The target is an acyltransferase from Actinomycetes, and the sequence shown may be only one domain of it.

Target sequence: MEVEIVRFQRDASKRNLTRDLIMALASARLMPHRYRALLVSQAGVRVGEGVLFMGGIDIVGNAEVTFGRGVFVNHRCYFDAAAPITVGDNVQIGDNVRIITSTHEMGGPERRASKSLSLAVTIATGVWIGSGATVLPGLSVGQGCMIAAGSVVTRDCEDNGLYAGVPARRIREL

Starting binder, a 65-residue minibinder and the first parent sequence: DLSREDEIYIIAGEIMAFAKRYGLSKEETIKYLLNTFRALMGEEGFTEELMEEYYEKYKDEFLNS

Computed backbone of the complex, before any changes:
């Protein structure tokens, strides 16, 4: 029988504290890397076999987050799961990557960030996301794409493309 | 790379630091120690008695200094 850290807390506010502890452990600089995937899974994330997280991982929000088999997530990545985030098999994610699902409707000049929106993100199988890239809410990055370092993805990426820039554009087929 | 004893020290230290930050009771802290070590390193060998030993051993290093 596998021990679940989060199940010993019945009070909803203490379950949130327990998940905060688990993510703090998973993120901790000195935590041996081989424990991080199990810790992330204990926080309620679906984690496939052979997934490796480096330190500084930050996963927030209550929507479903899934990492496929063989995913690698480098240091200091941020996943805002106000809506679902799905990462396919064999995705490689560089350091300081941000996957964002929360945004706002465009309001008037007196309050531009009006009604809250949560829009899911999908990163398909085999994608490589370079260091410091950002994926904005509601987007799909197609199978086998490479997203160049520092890029900001603002539109869906069709399969097998090299995308670069702010905003990211399809540079060529791979 | 790290010995088992070094890994235990690191994990216990993170839990003790968390306990201090959020004002957890001794009993809550021992439960977190127990459940975390069992989840990460296997259920055999980790008992409440051993977690109390870790708590007492480490409280002066992590909670008081």
């Amino acid at each position: 029988m596998e021990v679940e850290i989060v199940r010993f807390q019945r009070d909803a506010s203490k379950r949130n504290l327990t998940r905060d502890l688990i993510m703090a452990l998973a993120s901790a600089r000195l935590m041996p890397h081989r424990y991080r995937a199990l810790l992330v899974s204990q926080a309620g994330v679906r984690v496939g076999e052979g997934v490796l997280f480096m330190g500084g991982i930050d996963i927030v929000g209550n929507a479903e987050v899934t990492f496929g088999r063989g995913v690698f997530v480098n240091h200091r990545c941020y996943f805002d799961a106000a809506a679902p985030i799905t990462v396919g098999d064999n995705v490689q994610i560089g350091d300081n990557v941000r996957i964002i699902t929360s945004t706002h409707e465009m309001g008037g000049p007196e309050r531009r960030a009006s009604k809250s929106l949560s829009l899911a993100v999908t990163i398909a199988t085999g994608v490589w996301i370079g260091s410091g890239a950002t994926v904005l809410p509601g987007l799909s990055v197609g199978q086998g794409c490479m997203i160049a370092a520092g890029s900001v993805v603002t539109r869906d990426c069709e399969d097998n493309g090299l995308y670069a820039g702010v905003p990211a554009r399809r540079i060529r087929e791979l | 790379d790290l010995s088992r004893e070094d890994e235990i020290y690191i994990i216990a230290g993170e839990i003790m630091a968390f306990a201090k930050r959020y004002g957890l009771s001794k009993e809550e802290t021992i439960k977190y120690l127990l459940n975390t070590f069992r989840a990460l390193m296997g259920e055999e060998g980790f008992t409440e008695e051993l977690m109390e030993e870790y708590y007492e051993k480490y409280k002066d290093e992590f909670l008081n200094s």

Every structure, contact and binding outcome described here was computed, and none was measured in a laboratory.

## Round 1

The replacements were Y22T on the binder's first helix and E28D, K31F and Y32M on its second. Together they were far inferior to the parent sequence by the score, so none was kept. In the parent, Tyr22 lay against the target's Leu17, Glu28 formed a salt bridge with Lys14, and Lys31 rested on Phe8. Tyr32 touched Phe8, Thr18 and Leu21 and hydrogen-bonded to Thr18. The variant had no reliable predicted placement, so its new contacts cannot be read. One plausible factor is that methionine cannot make tyrosine's side-chain hydrogen bond, but four changes came at once and the blame cannot be divided.

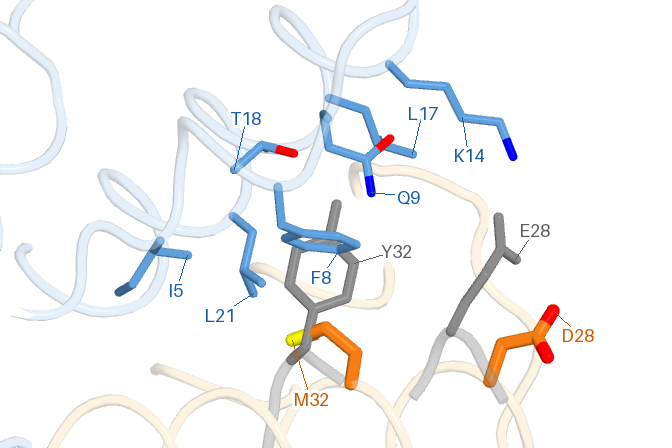
Y32M and E28D, with the variant laid onto the earlier design's pose: old side chains in gray, new ones in orange, and target residues including Phe8, Lys14, Thr18 and Leu21 in blue. Here and below, any dashes link polar atoms that lie close in one sampled model; the discussion ignores those that don't recur across predictions.

## Round 2

This round combined E7R and F18I on helix 1 with N35Q on helix 2. By the score the variant was far inferior, and the parent sequence stayed as it was. Glu7 had paired with the target's Arg34, hydrogen-bonded to Tyr35 and lain against Pro32 and Tyr35. Arg7 kept its hold on Tyr35 but now sat near Arg34, a residue of the same charge. Ile18 traded Phe18's contacts with Leu17, Asp20 and Leu21 for Ala24 and Leu25, while Gln35 lost Asn35's contacts with Val3 and Ile5. The whole binder also shifted. Repulsion between the two arginines probably contributed, though the other two changes may have as well.

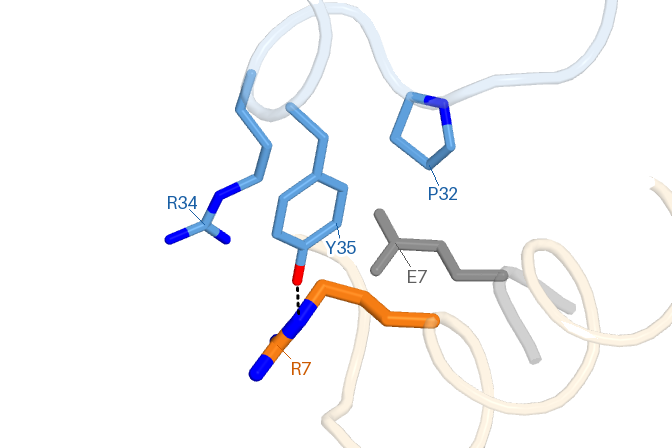
E7R beside the target's Pro32, Arg34 and Tyr35.

## Round 3

E7R and F18I appeared again, now with L24F in the loop between the helices and Y32M on helix 2. The result was once more far inferior by the score, and nothing was carried forward. In the parent sequence, Glu7 and Phe18 held the contacts described in the previous round, Leu24 only grazed the target's Leu17, and Tyr32 both touched and hydrogen-bonded to Thr18. The model could not place this variant dependably. Reversing the charge opposite Arg34 is a likely handicap, but the round does not separate it from the other three replacements.

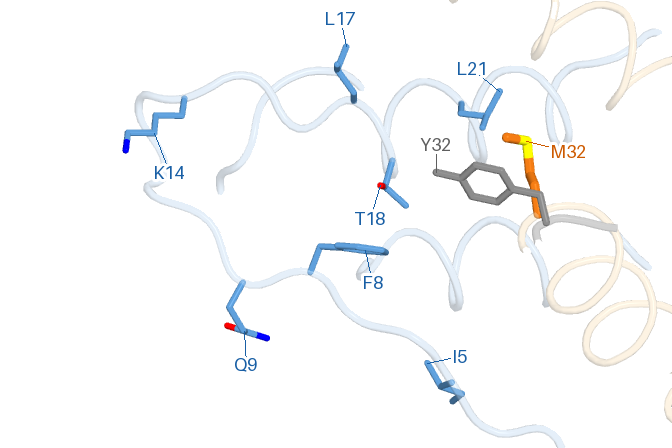
Y32M near the target's Phe8, Thr18 and Leu21.

## Round 4

Two replacements were made: F18M on helix 1 and A39I on helix 2. The pair was inferior by the score, less severely than the earlier variants, and the parent sequence was retained. Met18 reached only the target's Ala24, where Phe18 had covered Leu17, Asp20 and Leu21. Ile39 moved from Ala39's neighbor, Ile5, to Gln42. The pose shifted as well, costing the salt bridge from Glu28 to Lys14 and Tyr32's bond to Thr18, although Tyr32 found a new hydrogen bond to the backbone of Leu21. Losing the broad aromatic ring at 18 may have mattered, but A39I could equally share the cost.

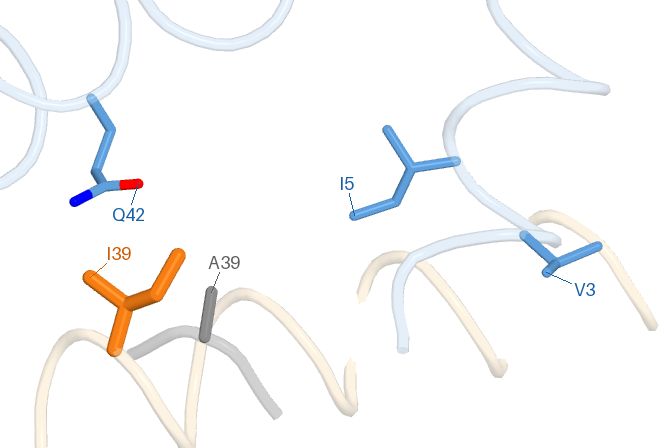
A39I with the target's Val3, Ile5 and Gln42.

## Round 5

I15F and F18Y changed helix 1, and E43Y changed the loop after helix 2. The variant was far inferior by the score and was set aside. Phe15 still touched the target's Leu25, as Ile15 had. Tyr18 kept Leu21 but exchanged Leu17 and Asp20 for Ala24 and Leu25, and Tyr43 added Met1 to Glu43's contact with Val3. Elsewhere, Glu14 lost Leu25, Glu28 lost its salt bridge to Lys14, and Tyr32 lost its hydrogen bond to Thr18. The larger side chains may have been hard to fit without moving the binder, since the pose shifted even as some contacts were gained.

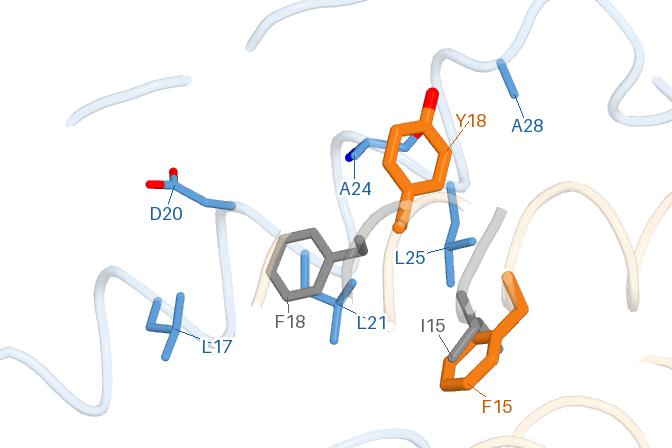
I15F and F18Y around the target's Leu17, Leu21, Ala24 and Leu25.

## Round 6

The replacements were R4K at the start of helix 1, with T36I and A39L on helix 2. This combination was superior by the score, and all three became part of the parent sequence. Position 4 made no lasting contact before or after. Thr36 had rested on the target's Ile5, and Ile36 rested on Leu25 instead. Leu39 replaced Ala39's contact with Ile5 by contacts with Leu38 and Gln42, while neighboring Leu40 gave up Leu38. A reasonable inference is that the larger, more greasy side chains at 36 and 39 suited this largely hydrophobic patch, though neither was tested alone.

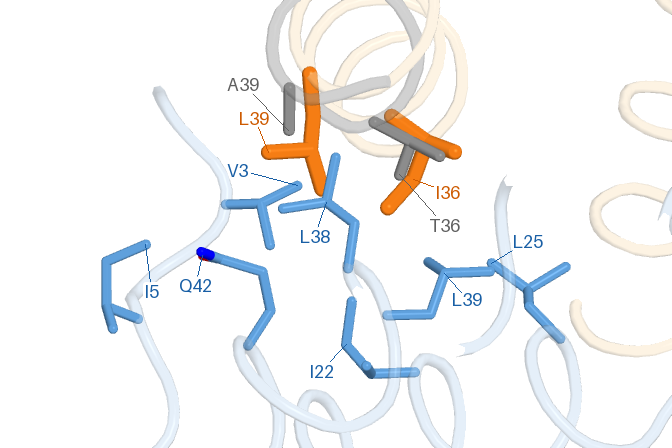
T36I and A39L among the target's Ile5, Leu25, Leu38 and Gln42.

## Round 7

E7M and I15W were placed on helix 1, I36Y and L40M on helix 2. They were far inferior by the score, and the parent sequence kept its residues at all four positions. There, Glu7 bridged to the target's Arg34 and bonded to Tyr35, Ile15 and Ile36 both lay against Leu25, and Leu40 touched Tyr35 and Leu39. No trustworthy arrangement emerged for the variant, so its contacts offer no direct explanation. Methionine is uncharged and cannot form the salt bridge to Arg34, which is one likely weakness among several possible ones.

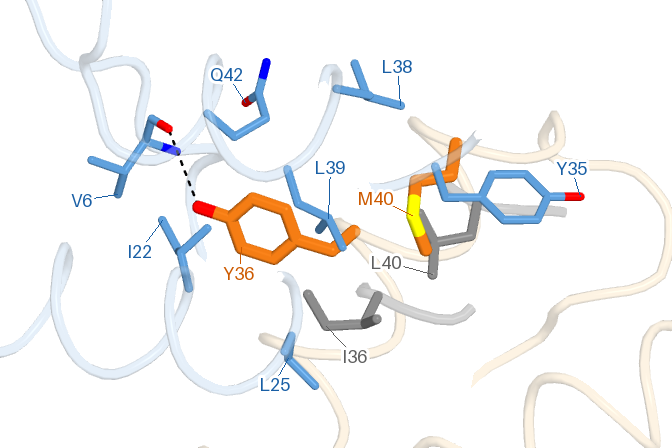
I36Y and L40M near the target's Leu25, Tyr35, Leu38 and Leu39.

## Round 8

N35S on helix 2 was paired with E43P in the following loop. The pair was superior by the score, and both replacements entered the parent sequence. Asn35 had only brushed the target's Val3. Ser35 sat against Ile5 and Val6, and its side chain hydrogen-bonded to the backbone of Val6. Position 43 had no lasting contact in either version. Tyr22 also gained contact and a hydrogen bond with Arg15, and Glu28 gained contact with Phe8. Serine's small polar side chain probably suits this spot, though E43P may have contributed too.

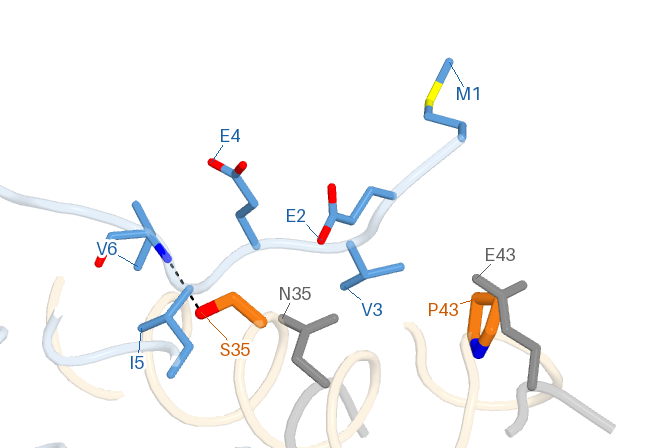
N35S and E43P beside the target's Val3, Ile5 and Val6.

## Round 9

Helix 1 received E7P and E14D, and helix 2 received L40Y. The variant was far inferior by the score, leaving the parent sequence unchanged. Glu7 had supplied the salt bridge to the target's Arg34, Glu14 had lain against Leu25 and Ala28, and Leu40 had touched Tyr35 and Leu39. The predicted complex was too uncertain to show what replaced them. Proline generally disrupts a helix and carries no charge to pair with Arg34, so E7P is a strong suspect, but the other two changes were not isolated.

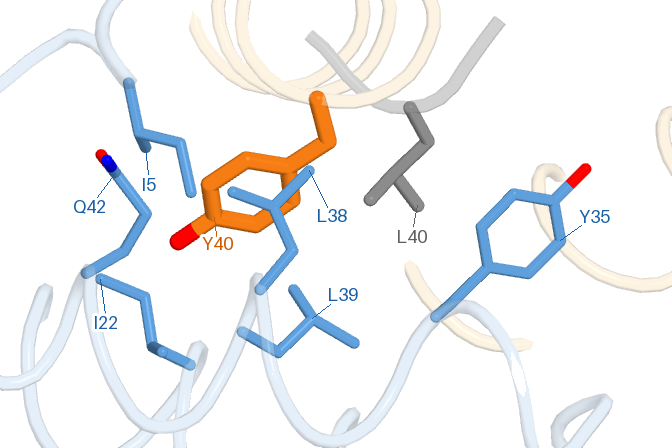
L40Y, laid onto the earlier design's pose, near the target's Tyr35, Leu38 and Leu39.

## Round 10

G23Y in the loop between the helices joined K31Y, Y32W and S35Y on helix 2. This set was far inferior by the score and was not adopted. Tyr23 lost Gly23's slight touch on the target's Arg10, and Tyr31 exchanged Phe8 for a faint contact with Glu4. Trp32 kept Thr18 and Leu21 but lost Ile5, Val6, Phe8 and the hydrogen bond to Thr18. Tyr35 gave up Ile5 and Val6, including the backbone bond, for a hydrogen bond to Gln42. Three bulky aromatics close together on one helix may have crowded out the earlier contacts.

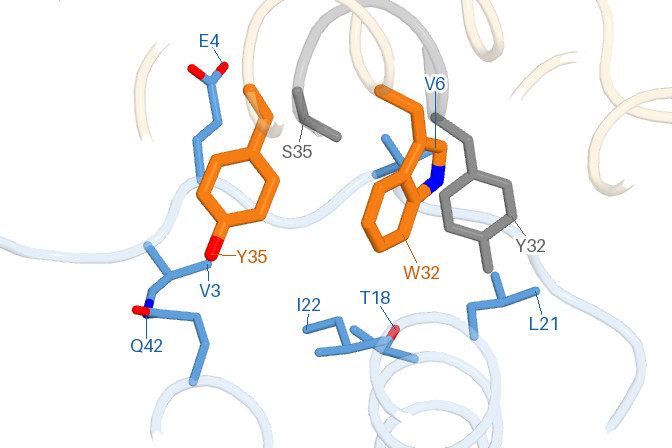
Y32W and S35Y with the target's Val6, Thr18, Leu21 and Gln42.

## Round 11

Only helix 2 changed, through Y32M and L40Y. The two replacements were far inferior by the score, and Tyr32 and Leu40 stayed in the parent sequence. Tyr32 had spanned the target's Ile5, Val6, Phe8, Thr18 and Leu21 while hydrogen-bonding to Thr18, and Leu40 had rested on Tyr35 and Leu39. The variant's placement was again unreliable. Methionine's inability to replace the tyrosine hydrogen bond offers a partial explanation, but L40Y could be just as costly.

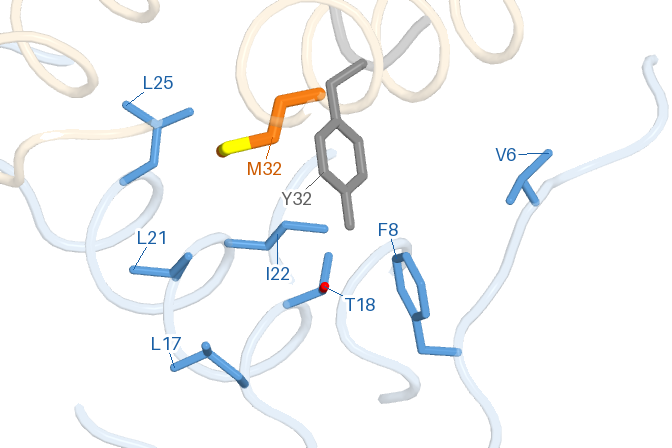
Y32M near the target's Val6, Phe8, Thr18 and Leu21.

## Round 12

The replacements were D1M at the binder's start, A17K on helix 1, L33M on helix 2 and G45N in the loop after it. They were superior by the score, and all four were carried forward. None of these positions held the target steadily before or after. The only recorded difference was a loss: Tyr22's hydrogen bond to the target's Arg15. The contacts therefore do not explain the gain. An effect on the binder's own folding is possible, but nothing here shows it.

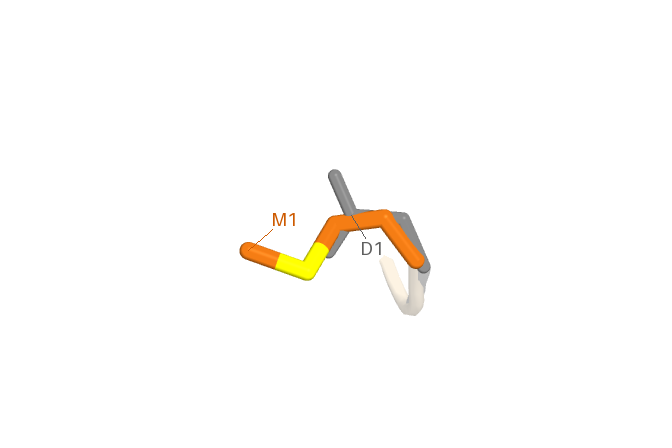
D1M, with no target residue close enough to be drawn.

## Round 13

Helix 1 carried both replacements, E14Q and Y22I. The result was far inferior by the score, so Glu14 and Tyr22 remained. Yet Gln14 touched the target's Leu25 and Ala28 just as Glu14 had, and Ile22 still rested on Leu17 like Tyr22. The contact pattern does not account for so large a drop. The replacements did remove a negative charge and an aromatic ring, but which loss mattered is unknown.

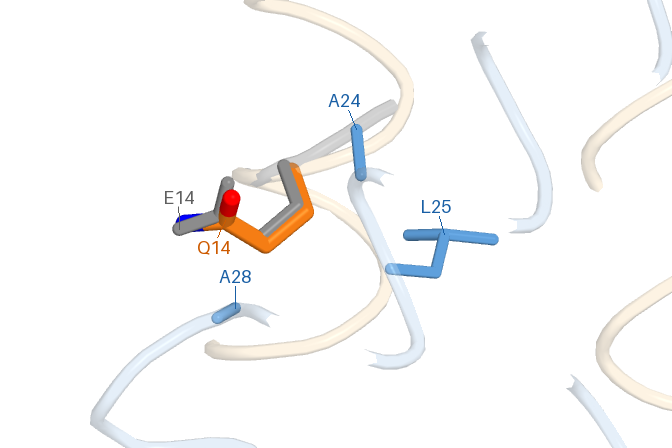
E14Q beside the target's Ala24, Leu25 and Ala28.

## Round 14

L24F altered the loop between the helices, while K31I, S35L and L39G altered helix 2. Together they were far inferior by the score, and the parent sequence stood. Phe24 made firmer contact with the target's Leu17, and Ile31 added Met1 and Ile5 to Phe8. Leu35, however, lost Val6 and its backbone hydrogen bond, touching Ile5 and Gln9 instead. Gly39 merely grazed Gln42, where Leu39 had covered Val3, Ile5, Leu38 and Gln42. The pose shifted too. Glycine has no side chain to fill that space, a probable part of the loss.

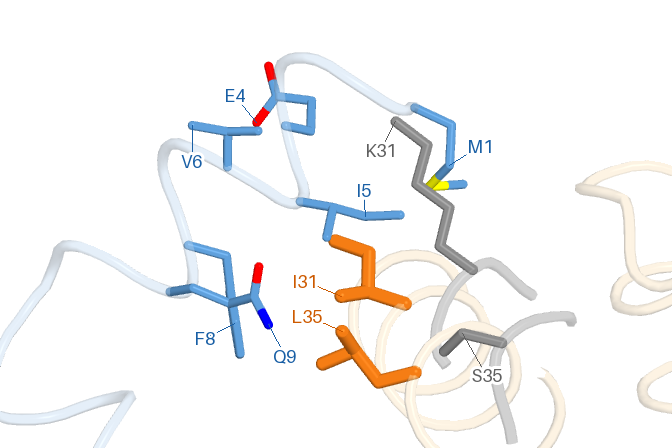
K31I and S35L around the target's Met1, Ile5, Val6 and Phe8.

## Round 15

All three replacements fell on helix 2: E28I, Y32W and M41L. The variant was inferior by the score, though not drastically, and the parent sequence was kept. Glu28 had formed a salt bridge with the target's Arg10 and touched Phe8, while Ile28 had no stable partner. Trp32 held Leu17, Thr18 and Leu21 but lost Val6, Phe8 and the hydrogen bond to Thr18. Leu41 strengthened a marginal contact with Tyr35. Isoleucine cannot pair with Arg10, so the lost charge probably weighed against the variant, alongside the change at 32.

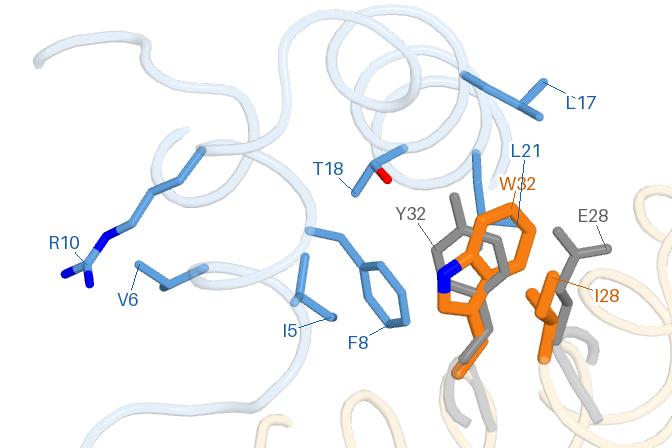
E28I and Y32W near the target's Phe8, Arg10, Leu17 and Thr18.

## Round 16

K4R on helix 1 and K26E on helix 2 were tried together. They were level with the parent sequence by the score and were not carried forward. Neither position had a lasting target contact in either version. Lysine and arginine share a positive charge, and K26E, despite reversing charge, lay away from the interface, which fits the lack of a clear change.

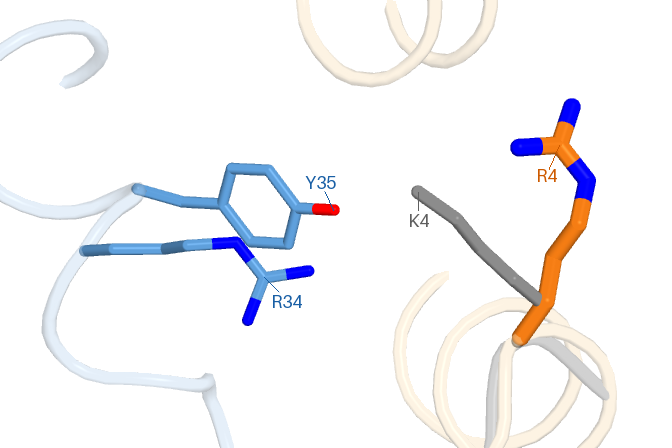
K4R, with the target's Arg34 and Tyr35 drawn nearby.

The overall best was the parent sequence left by round 12, combining the replacements from rounds 6, 8 and 12. It was far superior to the starting design by the score.

Final binder sequence: MLSKEDEIYIIAGEIMKFAKRYGLSKEETIKYMLSIFRLLMGPENFTEELMEEYYEKYKDEFLNS

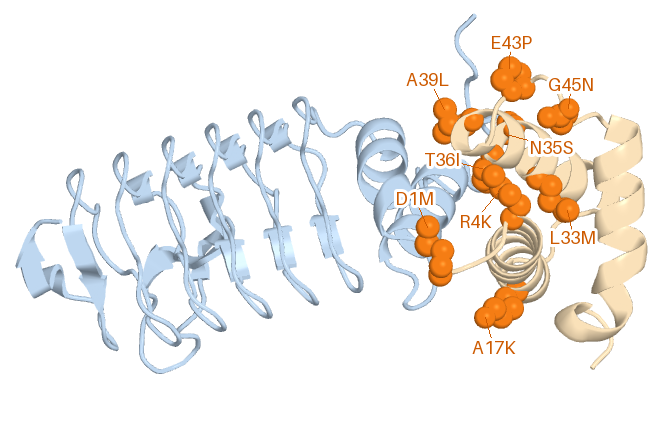
The whole final complex, with the target in pale blue, the binder in pale orange and the side chains that differ from the start as orange spheres.

## What this target wants from a binder

The predictions favor a binder whose two helices cover a mostly greasy surface while a few polar contacts hold its edges. At position 7 they favor glutamate, which pairs with the target's Arg34 and bonds to Tyr35. Arginine, methionine and proline all appeared there only in far inferior variants, always with other changes.

Phenylalanine at 18 and tyrosine at 32 look like the central aromatic positions. The first covers the target's Leu17, Asp20 and Leu21; the second touches Val6, Phe8, Thr18 and Leu21 and hydrogen-bonds to Thr18. No substitute at either position appeared in a superior variant, even tyrosine at 18 or tryptophan at 32. Tyrosine at 22, glutamate at 14 and isoleucine at 15 are also best left alone on present evidence, though no change there was tested singly.

On helix 2, the predictions favor isoleucine at 36 and leucine at 39 and 40, facing the target's Ile5, Leu25, Tyr35, Leu38 and Leu39. Shape seems to matter as well as greasiness, since isoleucine at 39 and tyrosine at 36 came in inferior variants. Small, polar serine is favored at 35, beside Val6; glutamine, tyrosine and leucine fared poorly there in combination. Glutamate at 28 can pair with Arg10, and lysine at 31 rests on Phe8.

The patterns to avoid are positive charge facing Arg34, crowded aromatics on helix 2 and an empty position 39. Changes away from the interface can still matter: one such set helped for reasons the contacts do not reveal, while another made no clear difference.